The target is the chemotaxis protein CheW from Cyanophyceae.

Target sequence: MHDDLELEKLIVFAIANYHLALPIDQVLRVINYPTDTSKPLEKVGLIQLGRHTIKVINLSQRLELDQSTHSAQCPFLMLIRGLNQELCGIPIPIPPDVIEISTEALQPLEWSPAASPLLATVSHAAVVNRENATLSILLLDLRRVLVAPGQKLLGTSLAQL

Starting binder sequence: MEGMTEEELAREFRRALRENYALRKSGEGSPEERERRKARIYRRMDELLRILPRMSFERRLRQ

The two are predicted to dock like this:
């Protein structure tokens, strides 16, 4: 019996009191949010990173999360590979962490019309115990995140501008 | 749900996950009854997630 073949490596990051996760192979790297670039591009949800124009995915807005209790400051940008190999960035308030979790601990969630915008993008959820703390982790399905109602991005259709 | 501790909130979320698992495996009940139960579980999870406490696992969850 192979009891060690059921581990998953996840990148876990915090947004608006939620601990969200992506499979580690979907995250390219985490950088400081570029502060000295292209303010006109930021108005349409883009930033310039070297020769790359990066689509910015504001998860709080896209998932309709409540931000009233937390700062909106996101000094870090988590670079991810989006649909069709598109390079995207998720602004985050603190550096993410890597965890290993058993696939047994990851409980699948079926899509449901009763799901909130957040739960509609979650493929699995887990509750883990760490040092007397009990944590809830939500594994995002990036495909669902990227085609959510906000895919016209920050209120502007990028394809038509 | 006011007054619940972080641990109590997480325990209730784990319970909701177990109920969802049991519903998926059971097959009991009419399609309408099963959908009503699933909707109730998802509503419960949404309520818990809105008040989930901040996680304090930065250094403790490092690989």
């Amino acid at each position: 019996m192979h009891d060690d073949l059921e581990l998953e490596k996840l990148i876990v990051f915090a947004i608006a009191n939620y601990h969200l996760a992506l499979p580690i192979d979907q995250v390219l790297r985490v950088i400081n949010y570029p502060t000295d670039t292209s303010k006109p591009l930021e108005k349409v949800g883009l930033i310039q990173l070297g020769r790359h124009t990066i689509k910015v995915i504001n998860l709080s807005q896209r998932l309709e999360l409540d931000q009233s209790t937390h700062s909106a400051q996101c000094p870090f940008l988590m670079l991810i590979r989006g649909l069709n190999q598109e390079l995207c960035g998720i602004p985050i308030p603190i550096p993410p962490d890597v965890i290993e979790i058993s696939t047994e601990a990851l409980q699948p969630l079926e899509w449901s019309p009763a799901a909130s915008p957040l739960l509609a993008t979650v493929s699995h959820a887990a509750v883990v115990n760490r040092e007397n703390a009990t944590l809830s982790i939500l594994l995002l399905d990036l495909r669902r995140v990227l085609v959510a109602p906000g895919q016209k991005l920050l209120g502007t259709s990028l394809a038509q501008l | 749900m006011e007054g619940m501790t972080e641990e109590e909130l997480a325990r209730e979320f784990r319970r909701a996950l177990r109920e969802n698992y049991a519903l998926r495996k059971s097959g009991e009940g009419s399609p309408e009854e099963r959908e009503r139960r699933k909707a109730r579980i998802y509503r419960r999870m949404d309520e818990l997630l809105r008040i989930l406490p901040r996680m304090s696992f930065e250094r403790r969850l490092r690989q």

All structures and binding changes here are computed predictions, not laboratory measurements.

## Design 1: R60Q

Binder R60, on helix 2, forms a salt bridge with target E131. R60Q is predicted to leave the stability of the complex about the same, so the starting design remains the baseline. Q60 only grazes target H19, and the salt bridge is gone, suggesting that this charge pair contributes little.

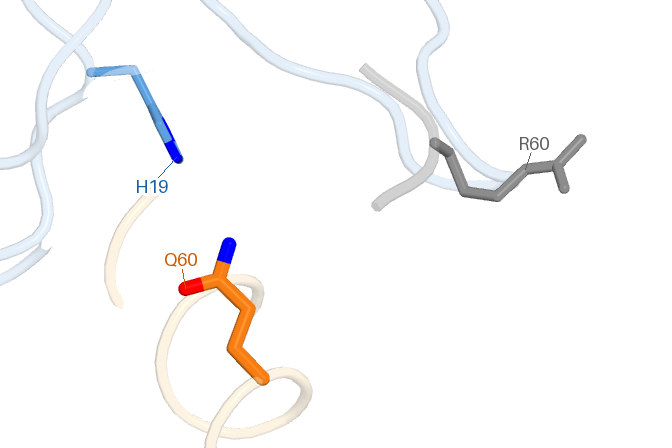
R60Q near target H19, with the old binder laid onto the new pose; in close-ups the old side chain is gray, the new one orange and target residues blue. Each close-up shows one of several predicted models, with close polar atoms joined by dashes; the text goes by what most predictions agree on, which may be fewer bonds.

## Design 2: L49R

Binder L49, on helix 2, rests against target Y18, L119 and L138. L49R is predicted to destabilize the complex and is dropped. The binder cannot be placed reliably, so its new contacts are unknown. Burying a charge among these nonpolar side chains is probably costly.

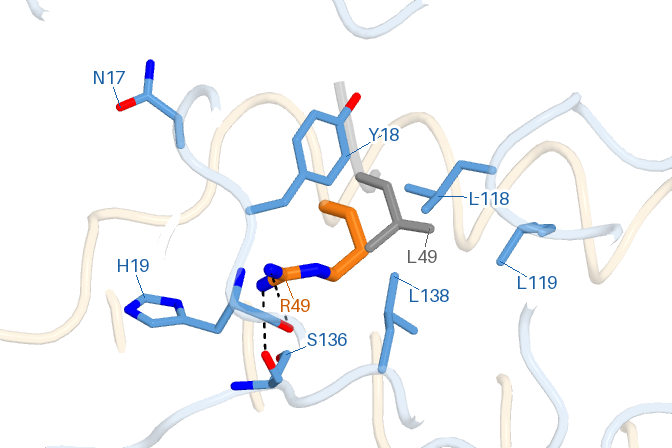
L49R with target Y18, L118, L119 and L138.

## Design 3: Y21E

Binder Y21, on helix 1, makes only marginal contact with target Q107. Y21E is predicted to stabilize the complex greatly and becomes the baseline. E21 is just as peripheral, but the binder shifts, losing the salt bridge from its R24 to target E110 and the contact of its L52 with target S136. These contacts do not explain the gain.

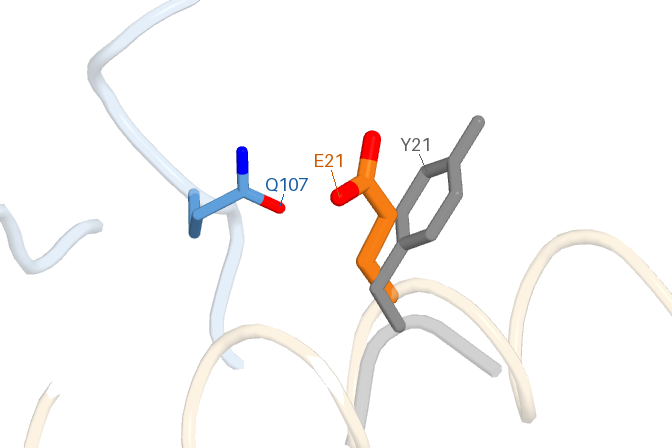
Y21E beside target Q107.

## Design 4: K38L

In the baseline, K38 on binder helix 2 forms a salt bridge with target E110. The prediction for K38L is a less stable complex, and the mutation is dropped. L38 lies against target E110 and S112 in a shifted pose, and binder N20 loses its hydrogen bond to the backbone of target P108. Nonpolar contact seems a poor substitute for charge pairing on this polar loop.

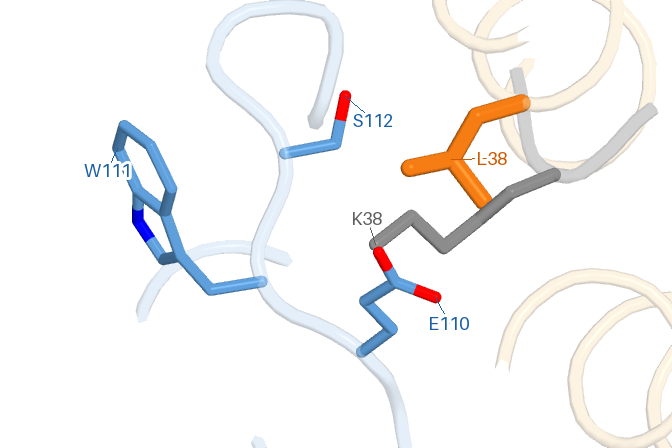
K38L with target E110, W111 and S112.

## Design 5: R24F

Binder R24, on helix 1, lies against target P108. R24F is predicted to destabilize the complex severely, so arginine stays. The pose moves, and F24 meets target E110 instead of P108. A rigid, uncharged ring probably suits this acidic neighborhood less well than a flexible, positive side chain.

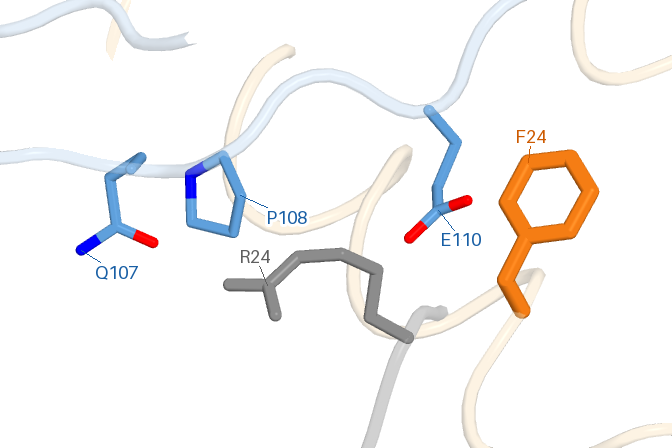
R24F with target Q107, P108 and E110.

## Design 6: R24D

R24D replaces the same binder arginine that contacts target P108. A large destabilization is predicted, and the baseline stands. D24 sits close to the like-charged target E110, and the binder shifts, its F13 losing target V127 and its P53 losing target Y18. Repulsion may contribute, but neutral phenylalanine also fares badly, so losing arginine's reach and charge is the likelier shared cause.

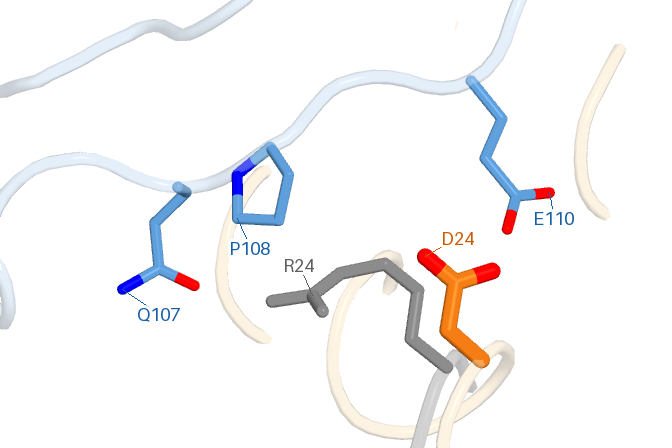
R24D with target Q107, P108 and E110.

## Design 7: L17F+R24F

On binder helix 1, L17 nestles against target Q107, A125 and A126, while R24 contacts target P108. Together, L17F+R24F are predicted to destabilize the complex greatly, and neither is kept. No dependable pose emerges. R24F is already very unfavorable alone, so the effect of L17F cannot be separated out.

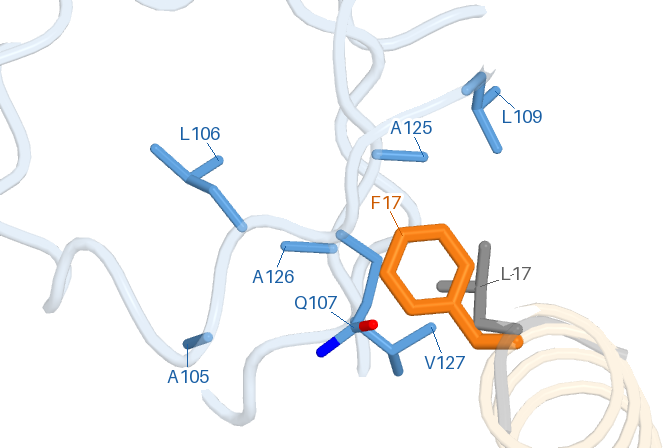
L17F near target Q107, A125 and A126, with the variant laid onto the earlier design's pose.

## Design 8: F57Y

Binder F57, near the end of helix 2, touches target T69. With F57Y, predicted stability is essentially unchanged, and phenylalanine is retained. Y57 hydrogen-bonds to the backbone of target V12 and F13 and lies against both and target A14. The new bonds may only repay the cost of removing water from these polar groups.

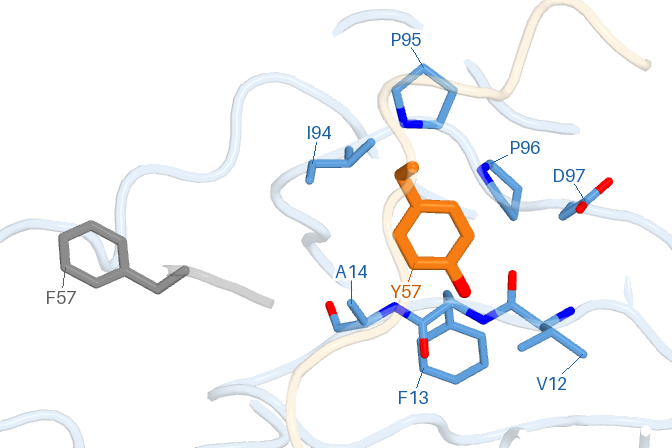
F57Y with target V12, F13 and A14, with the old binder laid onto the new pose.

## Design 9: E35I

Binder E35, on helix 2, hydrogen-bonds to target S112. E35I is predicted to destabilize the complex strongly and is discarded. I35 finds no consistent partner on the target. Binder R24 gains a hydrogen bond to the target P108 backbone and a salt bridge with target E110, but these apparently cannot replace the link to S112, which isoleucine has no polar group to make.

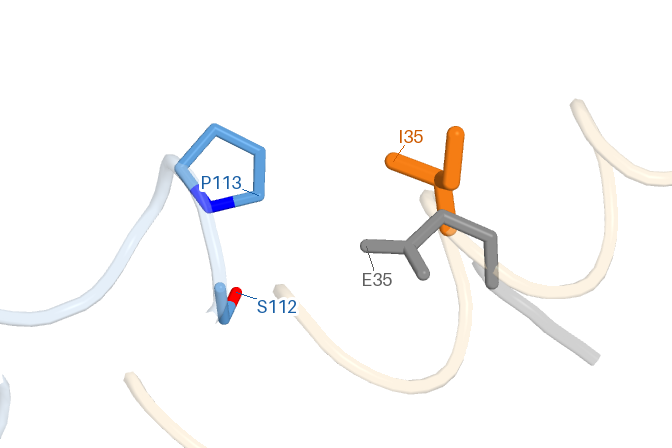
E35I with target S112 and P113.

## Design 10: R24K+D46W

Binder R24 contacts target P108, while D46 on helix 2 hydrogen-bonds to target S116 and touches target L119. R24K+D46W brings a large predicted destabilization and is not carried forward. The binder's placement is uncertain. Lysine keeps the charge but lacks arginine's flat tip, while tryptophan adds bulk and removes a hydrogen-bond acceptor. Either or both could be responsible.

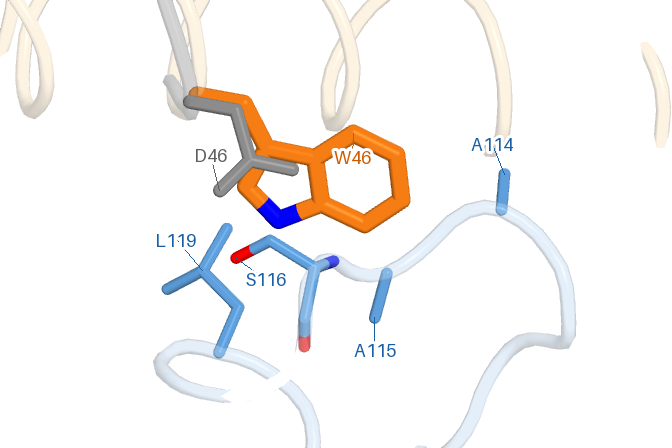
D46W near target S116 and L119, with the variant laid onto the earlier design's pose.

## Design 11: E35Q+S56Y

On binder helix 2, E35 hydrogen-bonds to target S112 and S56 touches target N17. E35Q+S56Y is predicted to destabilize the complex, leaving the baseline in place. In a shifted pose, Q35 just brushes target P113. Y56 hydrogen-bonds to target D97 and R130 and also contacts target E131 and L135, while binder P53 leaves target Y18. The S112 bond disappears, as with E35I, which could outweigh the added contacts, though neither mutation is tested alone.

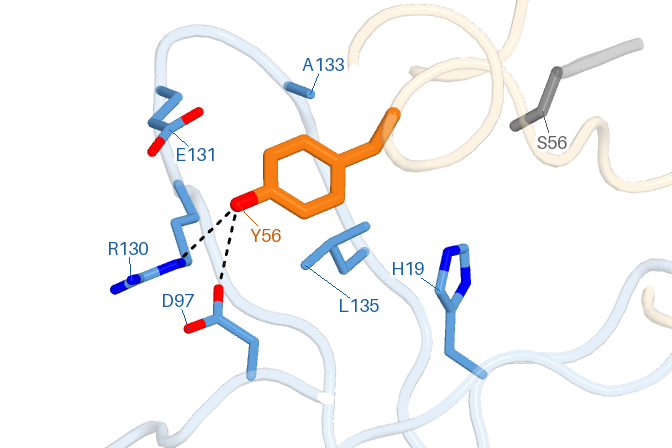
S56Y with target D97, R130, E131 and L135, with the old binder laid onto the new pose.

## Design 12: D46L

Binder D46 hydrogen-bonds to target S116 and sits against target L119. D46L is predicted to make the complex far less stable and is dropped. L46 keeps the L119 contact but cannot bond to S116. As the pose shifts, binder Y42 loses target S112 and binder M45 loses target L119. The aspartate probably holds helix 2 in register along this loop, a role that tryptophan would also fill poorly.

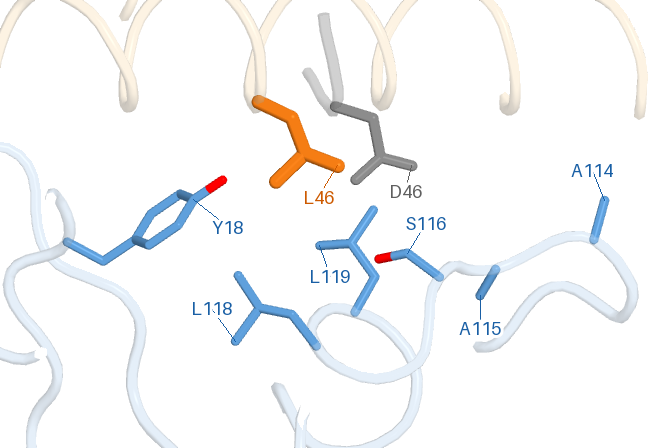
D46L with target S116, L118 and L119.

## Design 13: A39G+M45V

On binder helix 2, A39 lightly touches target A114, and M45 reaches target L109 and L119. The pair A39G+M45V is predicted to destabilize the complex sharply and is discarded. The binder shifts, with G39 still at the fringe of target A114 and V45 contacting target L119 but no longer L109. Valine may be too short to span the two leucines. Both new residues also favor helices less, so the cause remains ambiguous.

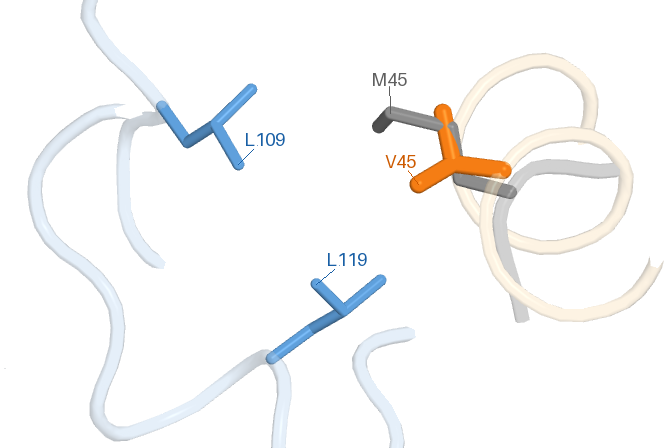
M45V with target L109 and L119.

## Design 14: R14Q+R50A

R14 on binder helix 1 leans on target V127, and R50 on helix 2 only skims target Y18. R14Q+R50A is predicted to stabilize the complex and joins Y21E in the baseline. Q14 and A50 keep similar contacts. Binder L52 gains a backbone hydrogen bond to target N17 and settles against target N17 and Y18, while binder L49 loses Y18. Removing long, charged side chains may let the helices seat better, but neither mutation can be credited individually.

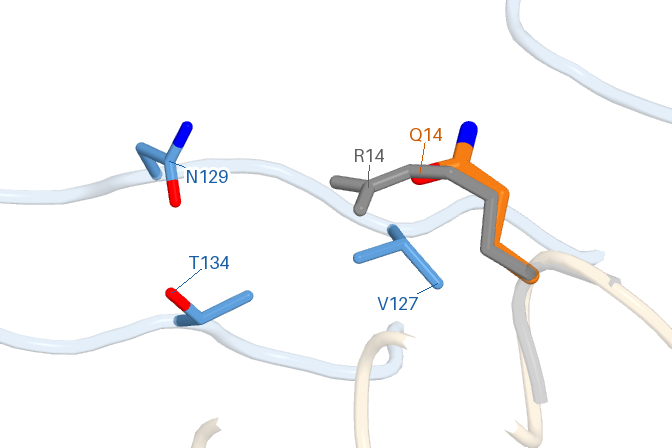
R14Q with target V127, N129 and T134.

## Design 15: L17Y

Binder L17 fits against target Q107, A125 and A126. For L17Y, the prediction is a greatly destabilized complex, so leucine stays. No trustworthy pose is obtained. The site probably lacks room for an aromatic ring, which is consistent with L17F+R24F, although that pair cannot confirm it.

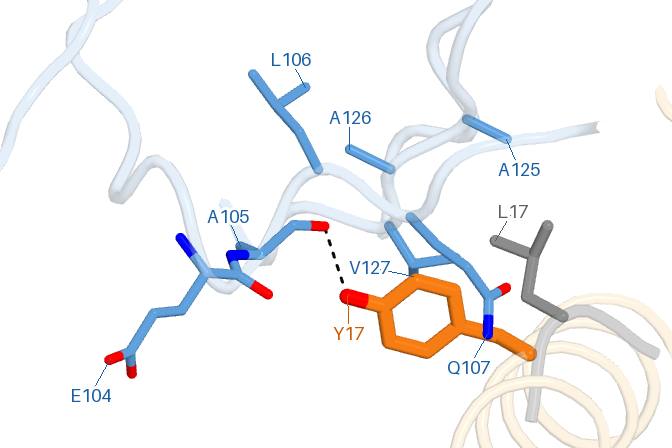
L17Y with target Q107, A125 and A126.

## Design 16: P53A

Binder P53, in helix 2, contacts target Y18 and D66 and makes backbone hydrogen bonds with target T69 and H70. P53A is predicted to stabilize the complex and is kept. A53 lies against target N17 and Y18. Binder L49 regains target Y18 and binder R60 hydrogen-bonds to target N17, although binder F13 loses target L138 and binder Y42 loses some contact with target L109 and E110. Alanine restores the backbone NH that proline lacks, which may allow a more regular helix along this loop.

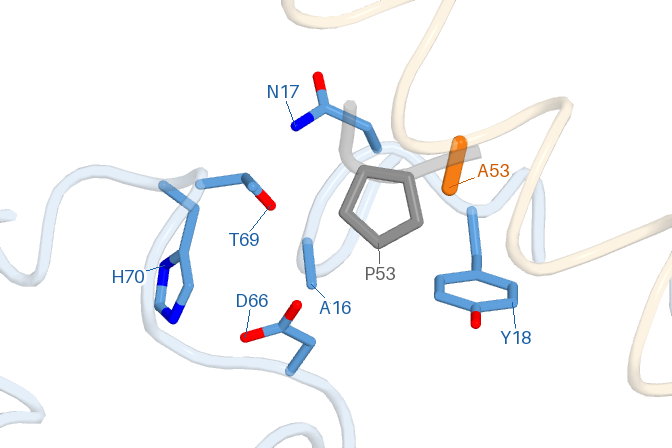
P53A with target N17, Y18, D66, T69 and H70.

## What CheW wants from a binder

The best design carries R14Q+Y21E+R50A+P53A. It is predicted to form a far more stable complex than the starting binder, with a confidently modelled interface.

Final binder sequence: MEGMTEEELAREFQRALRENEALRKSGEGSPEERERRKARIYRRMDELLAILARMSFERRLRQ

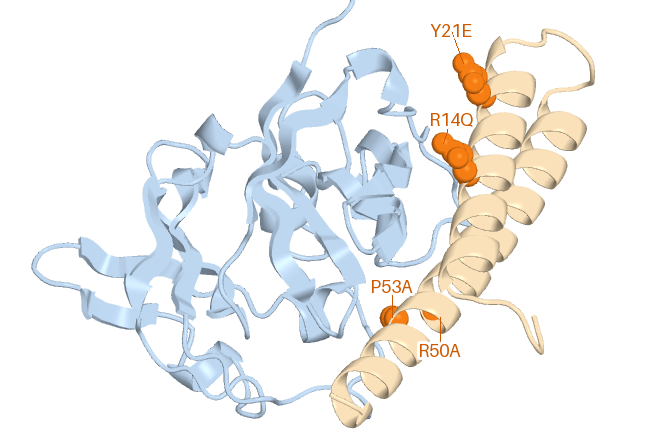
The whole final complex, with the target pale blue, the binder pale orange and side chains that differ from the start as orange spheres.

The predictions favor a snug, nonpolar center. Binder L17 suits the site at target Q107, A125 and A126, and L49 suits target Y18 and L138. Binder M45 spans target L109 and L119, though its replacement is tested only in a pair. Binder F13, on target A125, V127 and S136, and Y42, on target L119 and the adjoining loop, complete this center but are never mutated.

Along the target loop from P108 to S116, the predictions favor charged side chains with specific partners: binder R24 beside target P108 and E110, K38 paired with target E110, and E35 and D46 hydrogen-bonded to target S112 and S116.

At the edges, they favor glutamate over tyrosine at binder position 21, alanine over proline at 53, and Q14 together with A50, while conservative changes at 57 and 60 make little difference. They disfavor a positive charge at binder position 49, tyrosine at 17, a negative charge at 24, and hydrophobic replacements at 24, 35, 38 or 46.